The target is a DUF4219 domain-containing protein from Cajanus cajan.

Target sequence: MAGLTNGIPLPKLTKDVNYDNWKLQMKALLGSQDNWDVVENGHEEPVTTEGYTNAQLNALKVVRAKDKATLYLLYRAVDESGFEKIANAKSSKEAWDILEKTKKGDERVKQVRLQTLRGKL

Starting binder, the first reference: LEELIEANAEPLDETPDQRARRLIARFVQFLDELEEEVEELEDGEEDEAMAAYRRSQVASGRELVAEARRRRRAAQ

Here is the predicted structure of the unmutated complex.
């Protein structure tokens, strides 16, 4: 397959991997494939395509395929636990946001546990 | 967050084996959706190199499913 990945390896997010490093590597990979914009900004799904020209229909098909292929990369870039969290995401942006929120939630739980372990007494 | 285990009732009684089967099935469904969208583009204006890349993504996903199923059988 011709070097569409630009030689950047696909990182994998596990509990043992630094999320910030994984995030930077994923952004680099997605940017090299011109896919980062659909993750960052999302895309609009119309309620109806009534009245669309052939050019508009083709553009919609292109962005849908781009988003789905990008979501595939995210699925490949996470472990089983990560996949379960994003398995029902409807877009790569949604999946990305779920992973980010999960890491922020982990930080909040960690802070509460640290306060509990210090004890009040 | 509404993502707490107690708030997600659907997998309450799910065994690890049932969970793995569900996740594999969801990924297969996703691959079917991706393949369908790639096929729609083959009638469109996406360039040949990109189409070949996307087909190889689907093929790689199918191999990943096959390997996951083999690993599960070996673990039984």
């Amino acid at each position: 397959m011709a070097g569409l990945t630009n030689g950047i390896p696909l990182p994998k997010l596990t509990k043992d991997v630094n999320y910030d490093n994984w995030k930077l590597q994923m952004k680099a990979l997605l940017g090299s494939q011109d896919n980062w914009d659909v993750v960052e900004n999302g895309h609009e799904e119309p309620v109806t395509t009534e009245g669309y020209t052939n050019a508009q229909l083709n553009a919609l098909k292109v962005v849908r395929a781009k988003d789905k292929a990008t979501l595939y990369l995210l699925y490949r870039a996470v472990d089983e636990s990560g996949f379960e969290k994003i398995a029902n995401a409807k877009s790569s942006k949604e999946a990305w946001d779920i992973l980010e929120k999960t890491k922020k939630g982990d930080e909040r739980v960690k802070q509460v546990r640290l306060q509990t372990l210090r004890g009040k007494l | 967050l509404e993502e707490l285990i107690e708030a997600n009732a659907e997998p309450l009684d799910e065994t690890p084996d049932q969970r793995a089967r569900r996740l594999i099935a969801r990924f297969v469904q996703f691959l079917d959706e991706l393949e369908e969208e790639v096929e729609e583009l083959e009638d469109g204006e996406e360039d040949e190199a990109m189409a070949a890349y996307r087909r190889s993504q689907v093929a790689s996903g199918r191999e990943l499913v096959a390997e996951a199923r083999r690993r599960r059988r070996a673990a039984q």

All structures and mutation effects here are computed predictions, not measurements.

## Mutant 1

Binder Leu64, in helix 2, packs against target Arg76. What does p.Leu64Ile do to predicted affinity?

Result: It leaves it about unchanged, and the reference stays. Isoleucine also rests on Arg76, so this contact seems to accept either branched hydrocarbon.

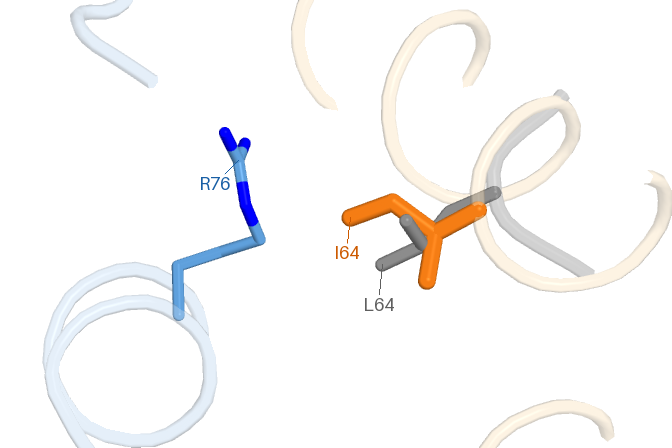
p.Leu64Ile beside target Arg76, with the old side chain gray, the new one orange and the target blue. Only one of the repeated predictions is pictured each time, with dashes for its possible hydrogen bonds; the description keeps to bonds found in a majority of the models.

## Mutant 2

In the binder, Arg19 forms a salt bridge with target Glu84, and loop residue Leu41 lies against target Lys61, Val62 and Ala65. The Gly61 backbone hydrogen-bonds to target Tyr72, and Leu64 meets target Arg76. Is p.Arg19His/p.Leu41Trp/p.Gly61Gln/p.Leu64Arg likely to gain or lose affinity?

Result: It is predicted to lose a great deal and is dropped. No reliable binding arrangement emerges. Crowding at 41 or 61 and repulsion between the arginines are plausible but inseparable causes.

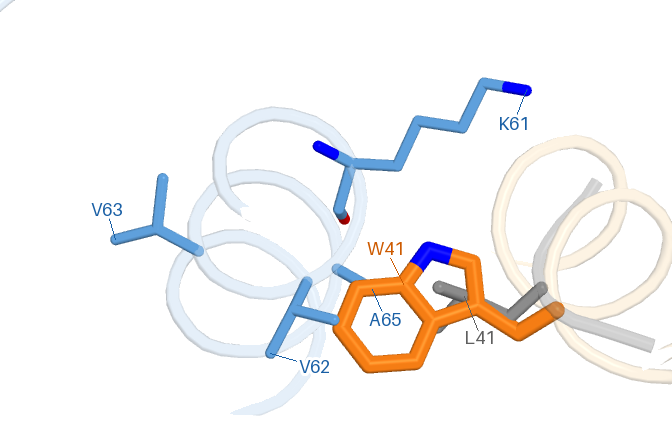
p.Leu41Trp overlaid on the reference pose, near target Lys61, Val62 and Ala65.

## Mutant 3

Binder Glu42, in the loop between the helices, has no steady target contact. Does p.Glu42Pro improve or worsen predicted binding?

Result: It improves it, and this mutant becomes the reference. Proline packs against target Asn58. Its ring restricts the backbone, so it may also steady the loop in a shape that suits the target.

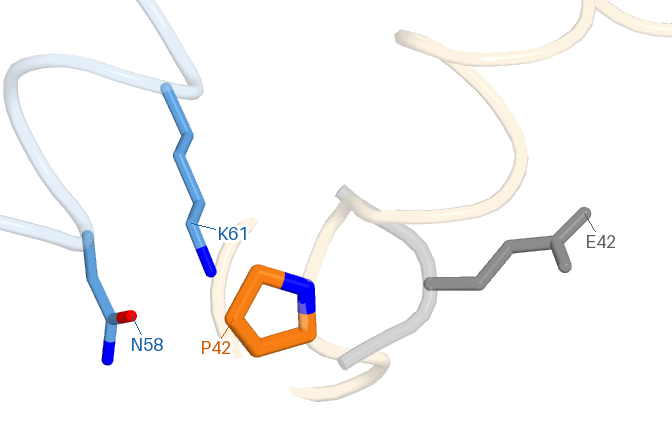
p.Glu42Pro near target Asn58 and Lys61, with the old binder overlaid on the new pose.

## Mutant 4

Binder Glu37, in helix 1, packs against target Lys68 and pairs with its charge. Is p.Glu37Asp tolerated without loss of predicted affinity?

Result: Yes, with affinity about unchanged, so the reference stays. Aspartate keeps the salt bridge and packs against target Ala65. The shorter acid apparently reaches far enough.

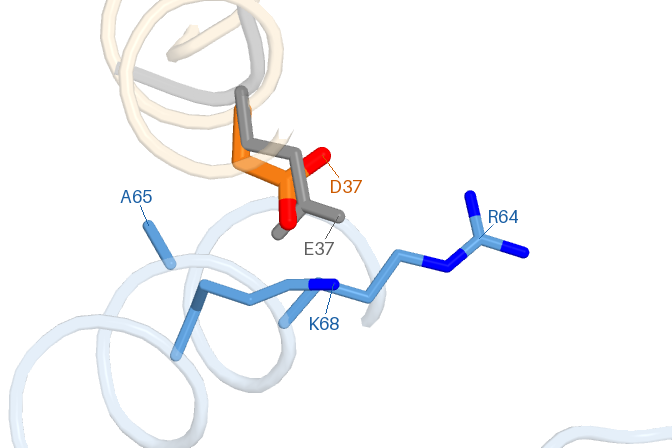
p.Glu37Asp with target Arg64, Ala65 and Lys68.

## Mutant 5

In helix 1, Leu23 covers target Glu80, Phe83 and Glu84, while Arg26 hydrogen-bonds to the target's Ala87 backbone and Asn88. Loop residue Glu45 touches target Asn58 and Val62, and Tyr53 hydrogen-bonds to target Gln33. What does p.Leu23Asp/p.Arg26Leu/p.Glu45Asn/p.Tyr53Thr do to predicted affinity?

Result: It lowers it sharply, and the mutant is discarded. The binder shifts, Asp23 sits near the like-charged Glu84, the hydrogen bonds from 26 and 53 vanish, and Asn45 makes little contact. Repulsion and lost bonds may both contribute.

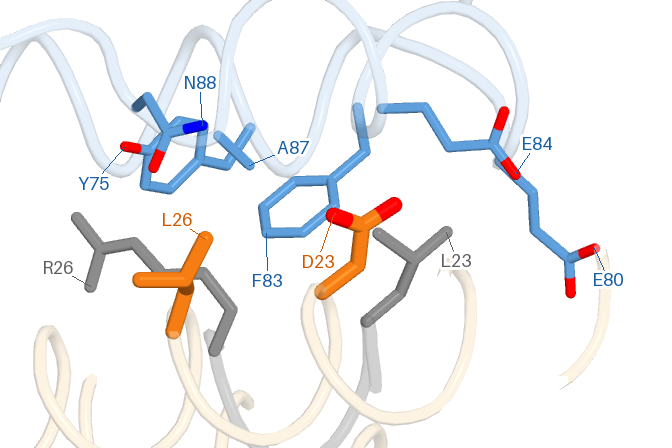
p.Leu23Asp/p.Arg26Leu with target Glu80, Phe83, Glu84, Ala87 and Asn88.

## Mutant 6

Binder Leu34, in helix 1, nestles against target Lys68, Ala69 and Tyr72. Is p.Leu34Glu likely to gain or lose affinity?

Result: A large loss is predicted, so Leu34 stays. Glutamate only grazes Lys68, the binder shifts, and its Glu33 loses a salt bridge to that lysine. Despite the nearby positive charge, this site seems to need nonpolar packing.

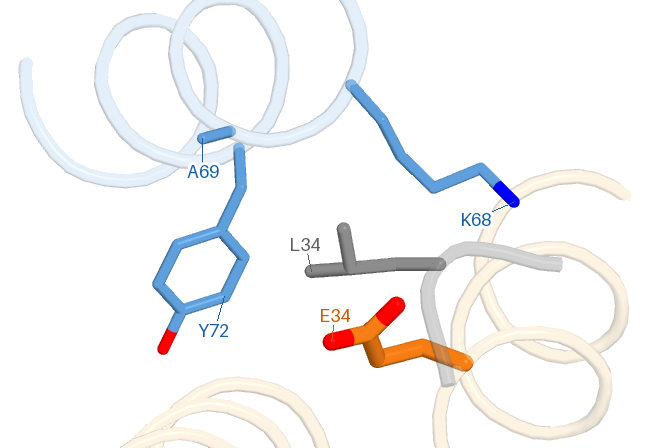
p.Leu34Glu with target Lys68, Ala69 and Tyr72.

## Mutant 7

Binder Phe30, in helix 1, sits among target Lys68, Leu71, Tyr72 and Tyr75. The binder's Leu4 brushes target Val109, Glu37 pairs with target Lys68, and Arg54 touches target Ala69. Does p.Leu4Trp/p.Phe30Trp/p.Glu37Trp/p.Arg54Tyr improve or worsen predicted binding?

Result: It worsens it greatly, and the reference stays. The complex cannot be modelled with confidence. Large rings may overfill the interface, especially around Phe30, but no mutation is isolated.

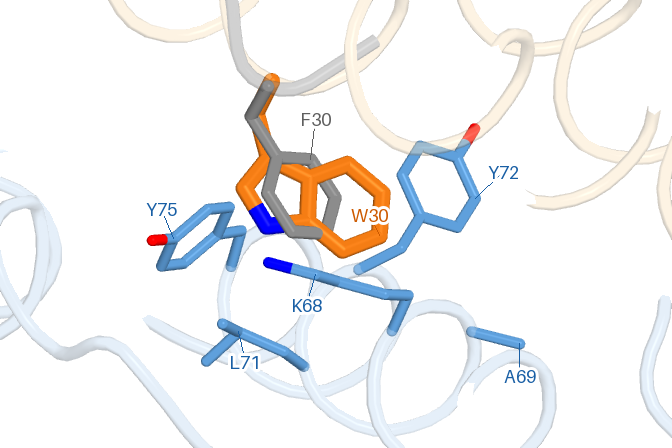
p.Phe30Trp with target Lys68, Leu71, Tyr72 and Tyr75.

## Mutant 8

Binder Leu31 touches target Tyr72, and Glu40 skims target Lys61. Leu41 packs against target Lys61, Val62 and Ala65, while Tyr53 bonds to target Gln33. Is p.Leu31Met/p.Glu40Asn/p.Leu41Ile/p.Tyr53Leu tolerated without loss of predicted affinity?

Result: Yes, at about the same level, and the reference is kept. Met31 and Ile41 preserve most of the nonpolar packing, and binder Ser60 gains a hydrogen bond to Tyr72. The Gln33 bond and Glu37's salt bridge to target Lys68 disappear, suggesting that neither is essential.

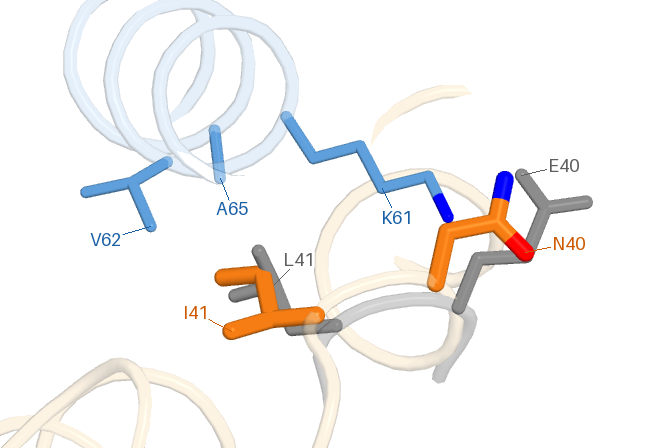
p.Glu40Asn/p.Leu41Ile with target Lys61, Val62 and Ala65.

## Mutant 9

Binder Arg19 forms salt bridges with target Glu80 and Glu84, as Glu37 does with target Lys68. Tyr53 bonds to target Gln33, and Glu63 has no regular partner. What does p.Arg19His/p.Glu37Ile/p.Tyr53His/p.Glu63Met do to predicted affinity?

Result: It lowers it, and the mutant is set aside. His19 hydrogen-bonds to Glu84, Ile37 packs against target Ala65 and Lys68, and His53 loses Gln33. Giving up salt bridges at both 19 and 37 may be the cost.

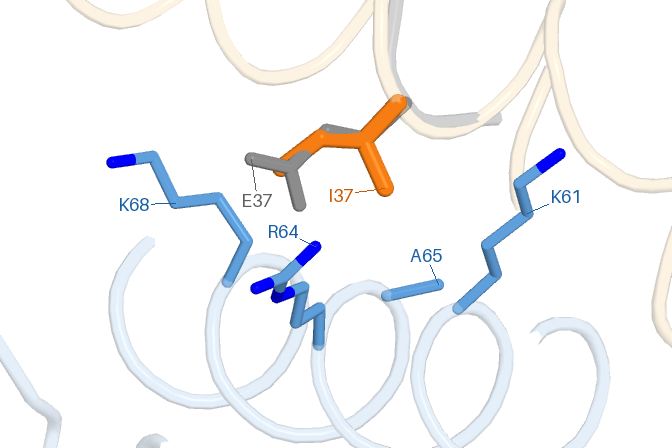
p.Glu37Ile with target Arg64, Ala65 and Lys68.

## Mutant 10

Binder Arg22 pairs with target Glu84, Phe30 contacts target Lys68, Leu71, Tyr72 and Tyr75, and Leu31 adjoins Tyr72. Glu63 has no steady contact. Is p.Arg22Lys/p.Phe30Leu/p.Leu31Tyr/p.Glu63Gln likely to gain or lose affinity?

Result: It is predicted to lose heavily and is not kept. No dependable pose is found. Removing the ring at 30 while adding one at 31 could spoil the fit around Tyr72, though the cause is unresolved.

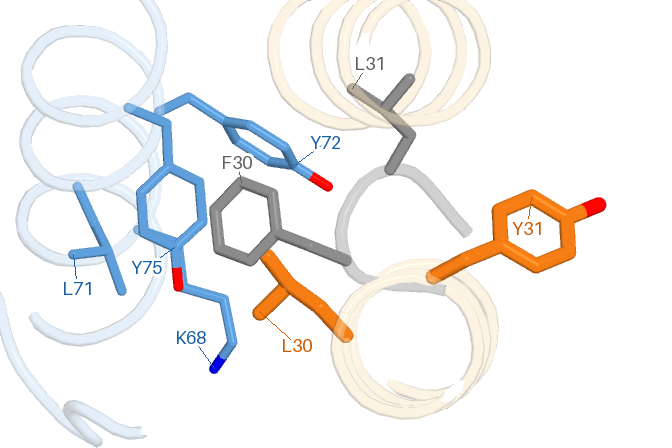
p.Phe30Leu/p.Leu31Tyr with target Lys68, Leu71, Tyr72 and Tyr75.

## Mutant 11

In helix 1, Leu34 packs against target Lys68, Ala69 and Tyr72, and Glu37 pairs with Lys68. In helix 2, Gln57 touches Tyr72 and bonds to it through the backbone, while Ser60 lightly contacts target Leu4, Tyr72 and Arg76. Does p.Leu34Phe/p.Glu37Asp/p.Gln57Met/p.Ser60Glu improve or worsen predicted binding?

Result: It improves it, and all four mutations enter the reference. Phe34 keeps leucine's partners, and Asp37 keeps the salt bridge. Met57 extends its packing to target Ala69 and Leu73, while Glu60 hydrogen-bonds to Tyr72 and pairs with Arg76. Fuller enclosure of Tyr72 may explain the gain. Asp37 was neutral alone, and the others' shares are unknown.

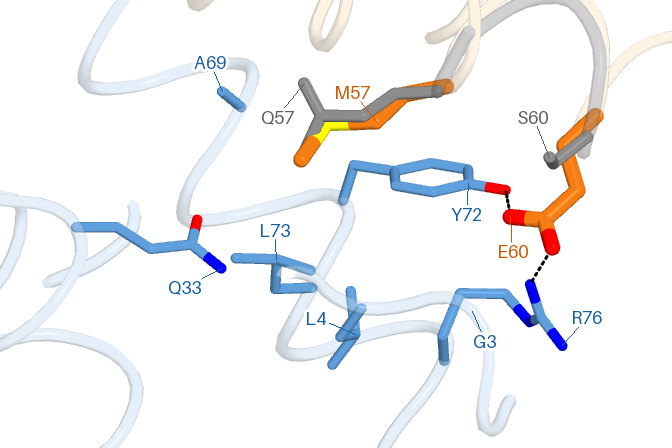
p.Gln57Met/p.Ser60Glu with target Ala69, Tyr72, Leu73 and Arg76.

## Mutant 12

Binder Val38, in helix 1, makes no lasting target contact. Is p.Val38Ile tolerated without loss of predicted affinity?

Result: Yes, with little change, and Val38 stays. Isoleucine does not engage the target either, so its extra carbon probably has nothing to add.

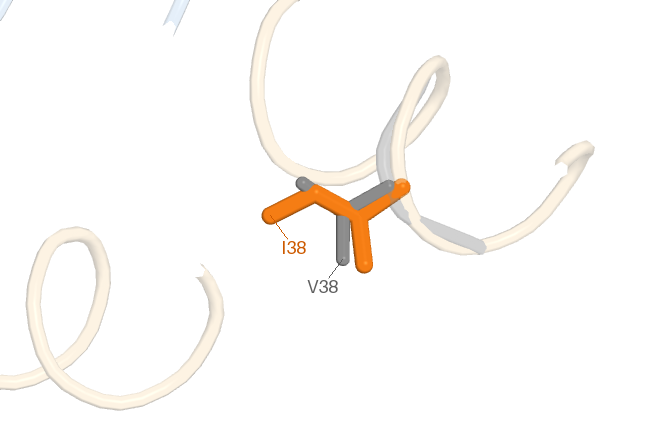
p.Val38Ile, with no target residue close enough to draw.

## Mutant 13

Binder Gly61, in helix 2, hydrogen-bonds through its backbone to target Tyr72. What does p.Gly61Met do to predicted affinity?

Result: It lowers it steeply, so glycine remains. Methionine packs against Tyr72, but that tyrosine loses its bonds to the binder backbone at 57 and 61 and its contact with Leu31. Glycine probably leaves the room the tyrosine needs.

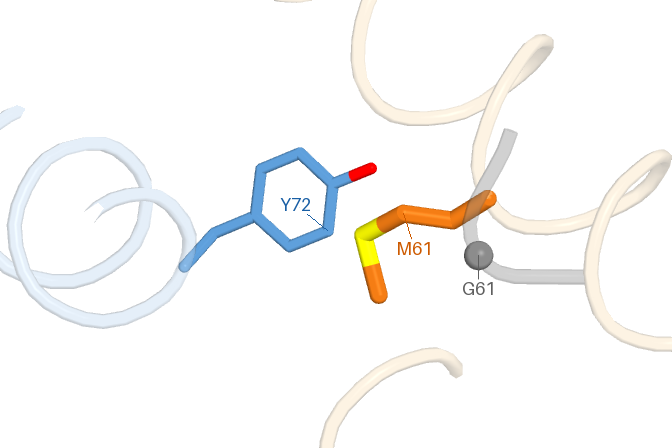
p.Gly61Met with target Tyr72.

## Mutant 14

Binder Glu3 has no steady partner, whereas Phe27 packs against target Tyr72, Tyr75 and Phe83. Met57 touches target Ala69, Tyr72 and Leu73, and both it and Gly61 bond to Tyr72 through the backbone. Is p.Glu3Arg/p.Phe27Tyr/p.Met57Leu/p.Gly61Phe likely to gain or lose affinity?

Result: A major loss is predicted, and the reference stands. Tyr27 loses Tyr72, Leu57 loses Leu73, and both backbone bonds go as Phe61 presses against Tyr72. Bulk at 61 could suffice, judging by methionine, though the other mutations may contribute.

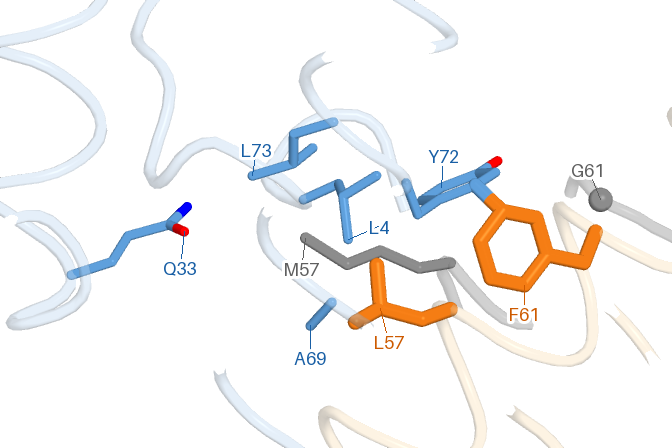
p.Met57Leu/p.Gly61Phe with target Ala69, Tyr72 and Leu73.

## Mutant 15

Binder loop residue Glu45 lies against target Asn58 and Val62. Does p.Glu45His improve or worsen predicted binding?

Result: Neither; it looks neutral and is not adopted. Histidine gains a hydrogen bond to Asn58 but loses Val62, perhaps an even trade.

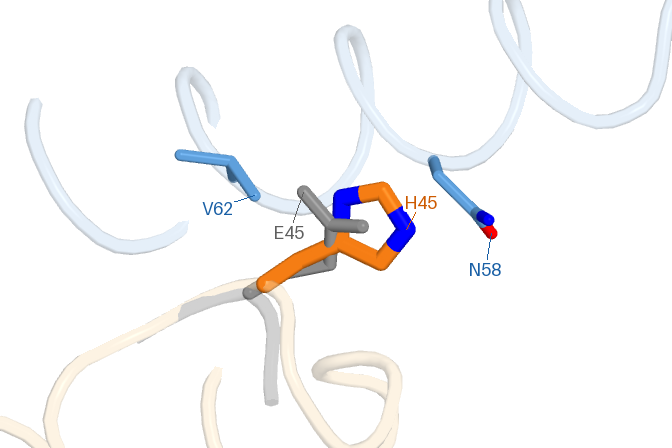
p.Glu45His with target Asn58 and Val62.

## Mutant 16

Binder Leu12 has no steady contact, Asp37 pairs with target Lys68, and Leu41 covers target Val62 and Ala65. Glu60 bonds to target Tyr72 and pairs with Arg76. Is p.Leu12Glu/p.Asp37Glu/p.Leu41Val/p.Glu60Ser tolerated without loss of predicted affinity?

Result: Yes, affinity roughly holds, and the reference is unchanged. Glu37 retains the salt bridge, and Val41 touches target Lys61 and Val62. Ser60 gives up both of glutamate's bonds, which suggests that positions 34 and 57 matter more to mutant 11's gain, unless other changes compensate here.

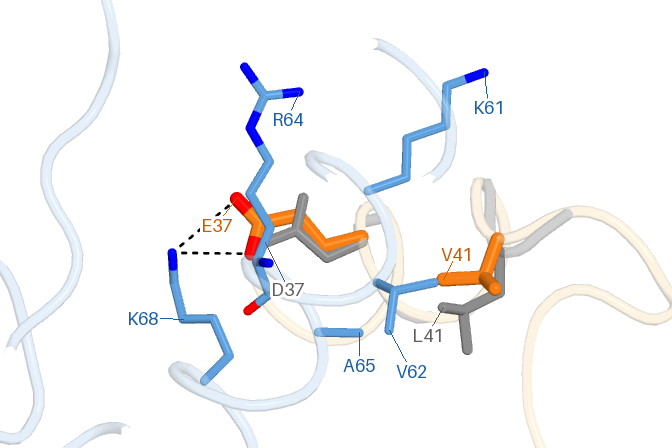
p.Asp37Glu/p.Leu41Val with target Lys61, Val62, Ala65 and Lys68.

## Mutant 17

Binder Leu4 has no steady contact, and Arg26 bonds to the backbone of target Ala87. Phe27 packs against target Tyr72, Tyr75 and Phe83, and Phe34 against target Lys68, Ala69 and Tyr72. What does p.Leu4Ile/p.Arg26Gln/p.Phe27Glu/p.Phe34Ile do to predicted affinity?

Result: It lowers it markedly, and the mutant is dropped. Gln26 loses Ala87, and Ile34 loses Ala69. Glu27 bonds to Tyr72 and pairs with target Arg76 but leaves Tyr75 and Phe83. The new polar contacts apparently cannot offset the combined losses.

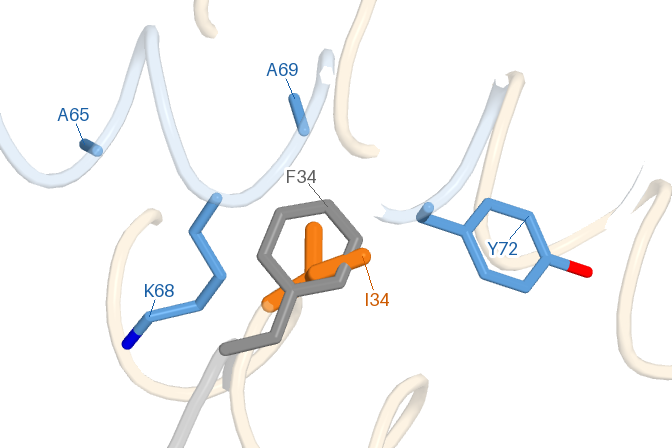
p.Phe34Ile with target Lys68, Ala69 and Tyr72.

## What the target favors

The best design is mutant 11, which carries p.Leu34Phe/p.Glu37Asp/p.Glu42Pro/p.Gln57Met/p.Ser60Glu and is predicted to bind better than the start.

Final sequence: LEELIEANAEPLDETPDQRARRLIARFVQFLDEFEEDVEELPDGEEDEAMAAYRRSMVAEGRELVAEARRRRRAAQ

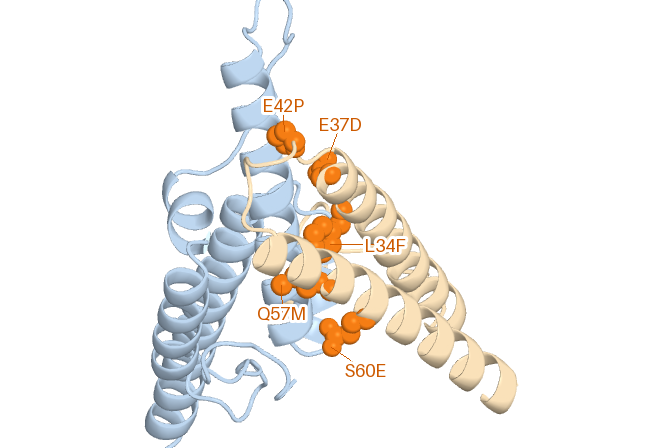
The final complex, with the target pale blue, the binder pale orange and changed side chains as orange spheres.

The predictions favor a nonpolar surface around target Tyr72 and its neighbors Ala69, Tyr75 and Phe83. The binder supplies Leu23, phenylalanines at 27 and 30, leucine or methionine at 31, phenylalanine or leucine at 34, and Met57. Gly61 appears to let Tyr72 reach the helix 2 backbone. In the loop, Pro42 helps on its own, and position 41 accepts leucine, isoleucine or valine.

Around this core, the favored design places Arg19 and Arg22 near target Glu80 and Glu84, Arg26 at the Ala87 backbone, and either acid at 37 near Lys68. The polar bonds from binder positions 53 and 60 look dispensable.

The clearest changes to avoid are an acid at 34 and a bulky side chain at 61. Acids at 23 or 27 and replacements for Phe30 also accompany large predicted losses, though only alongside other mutations.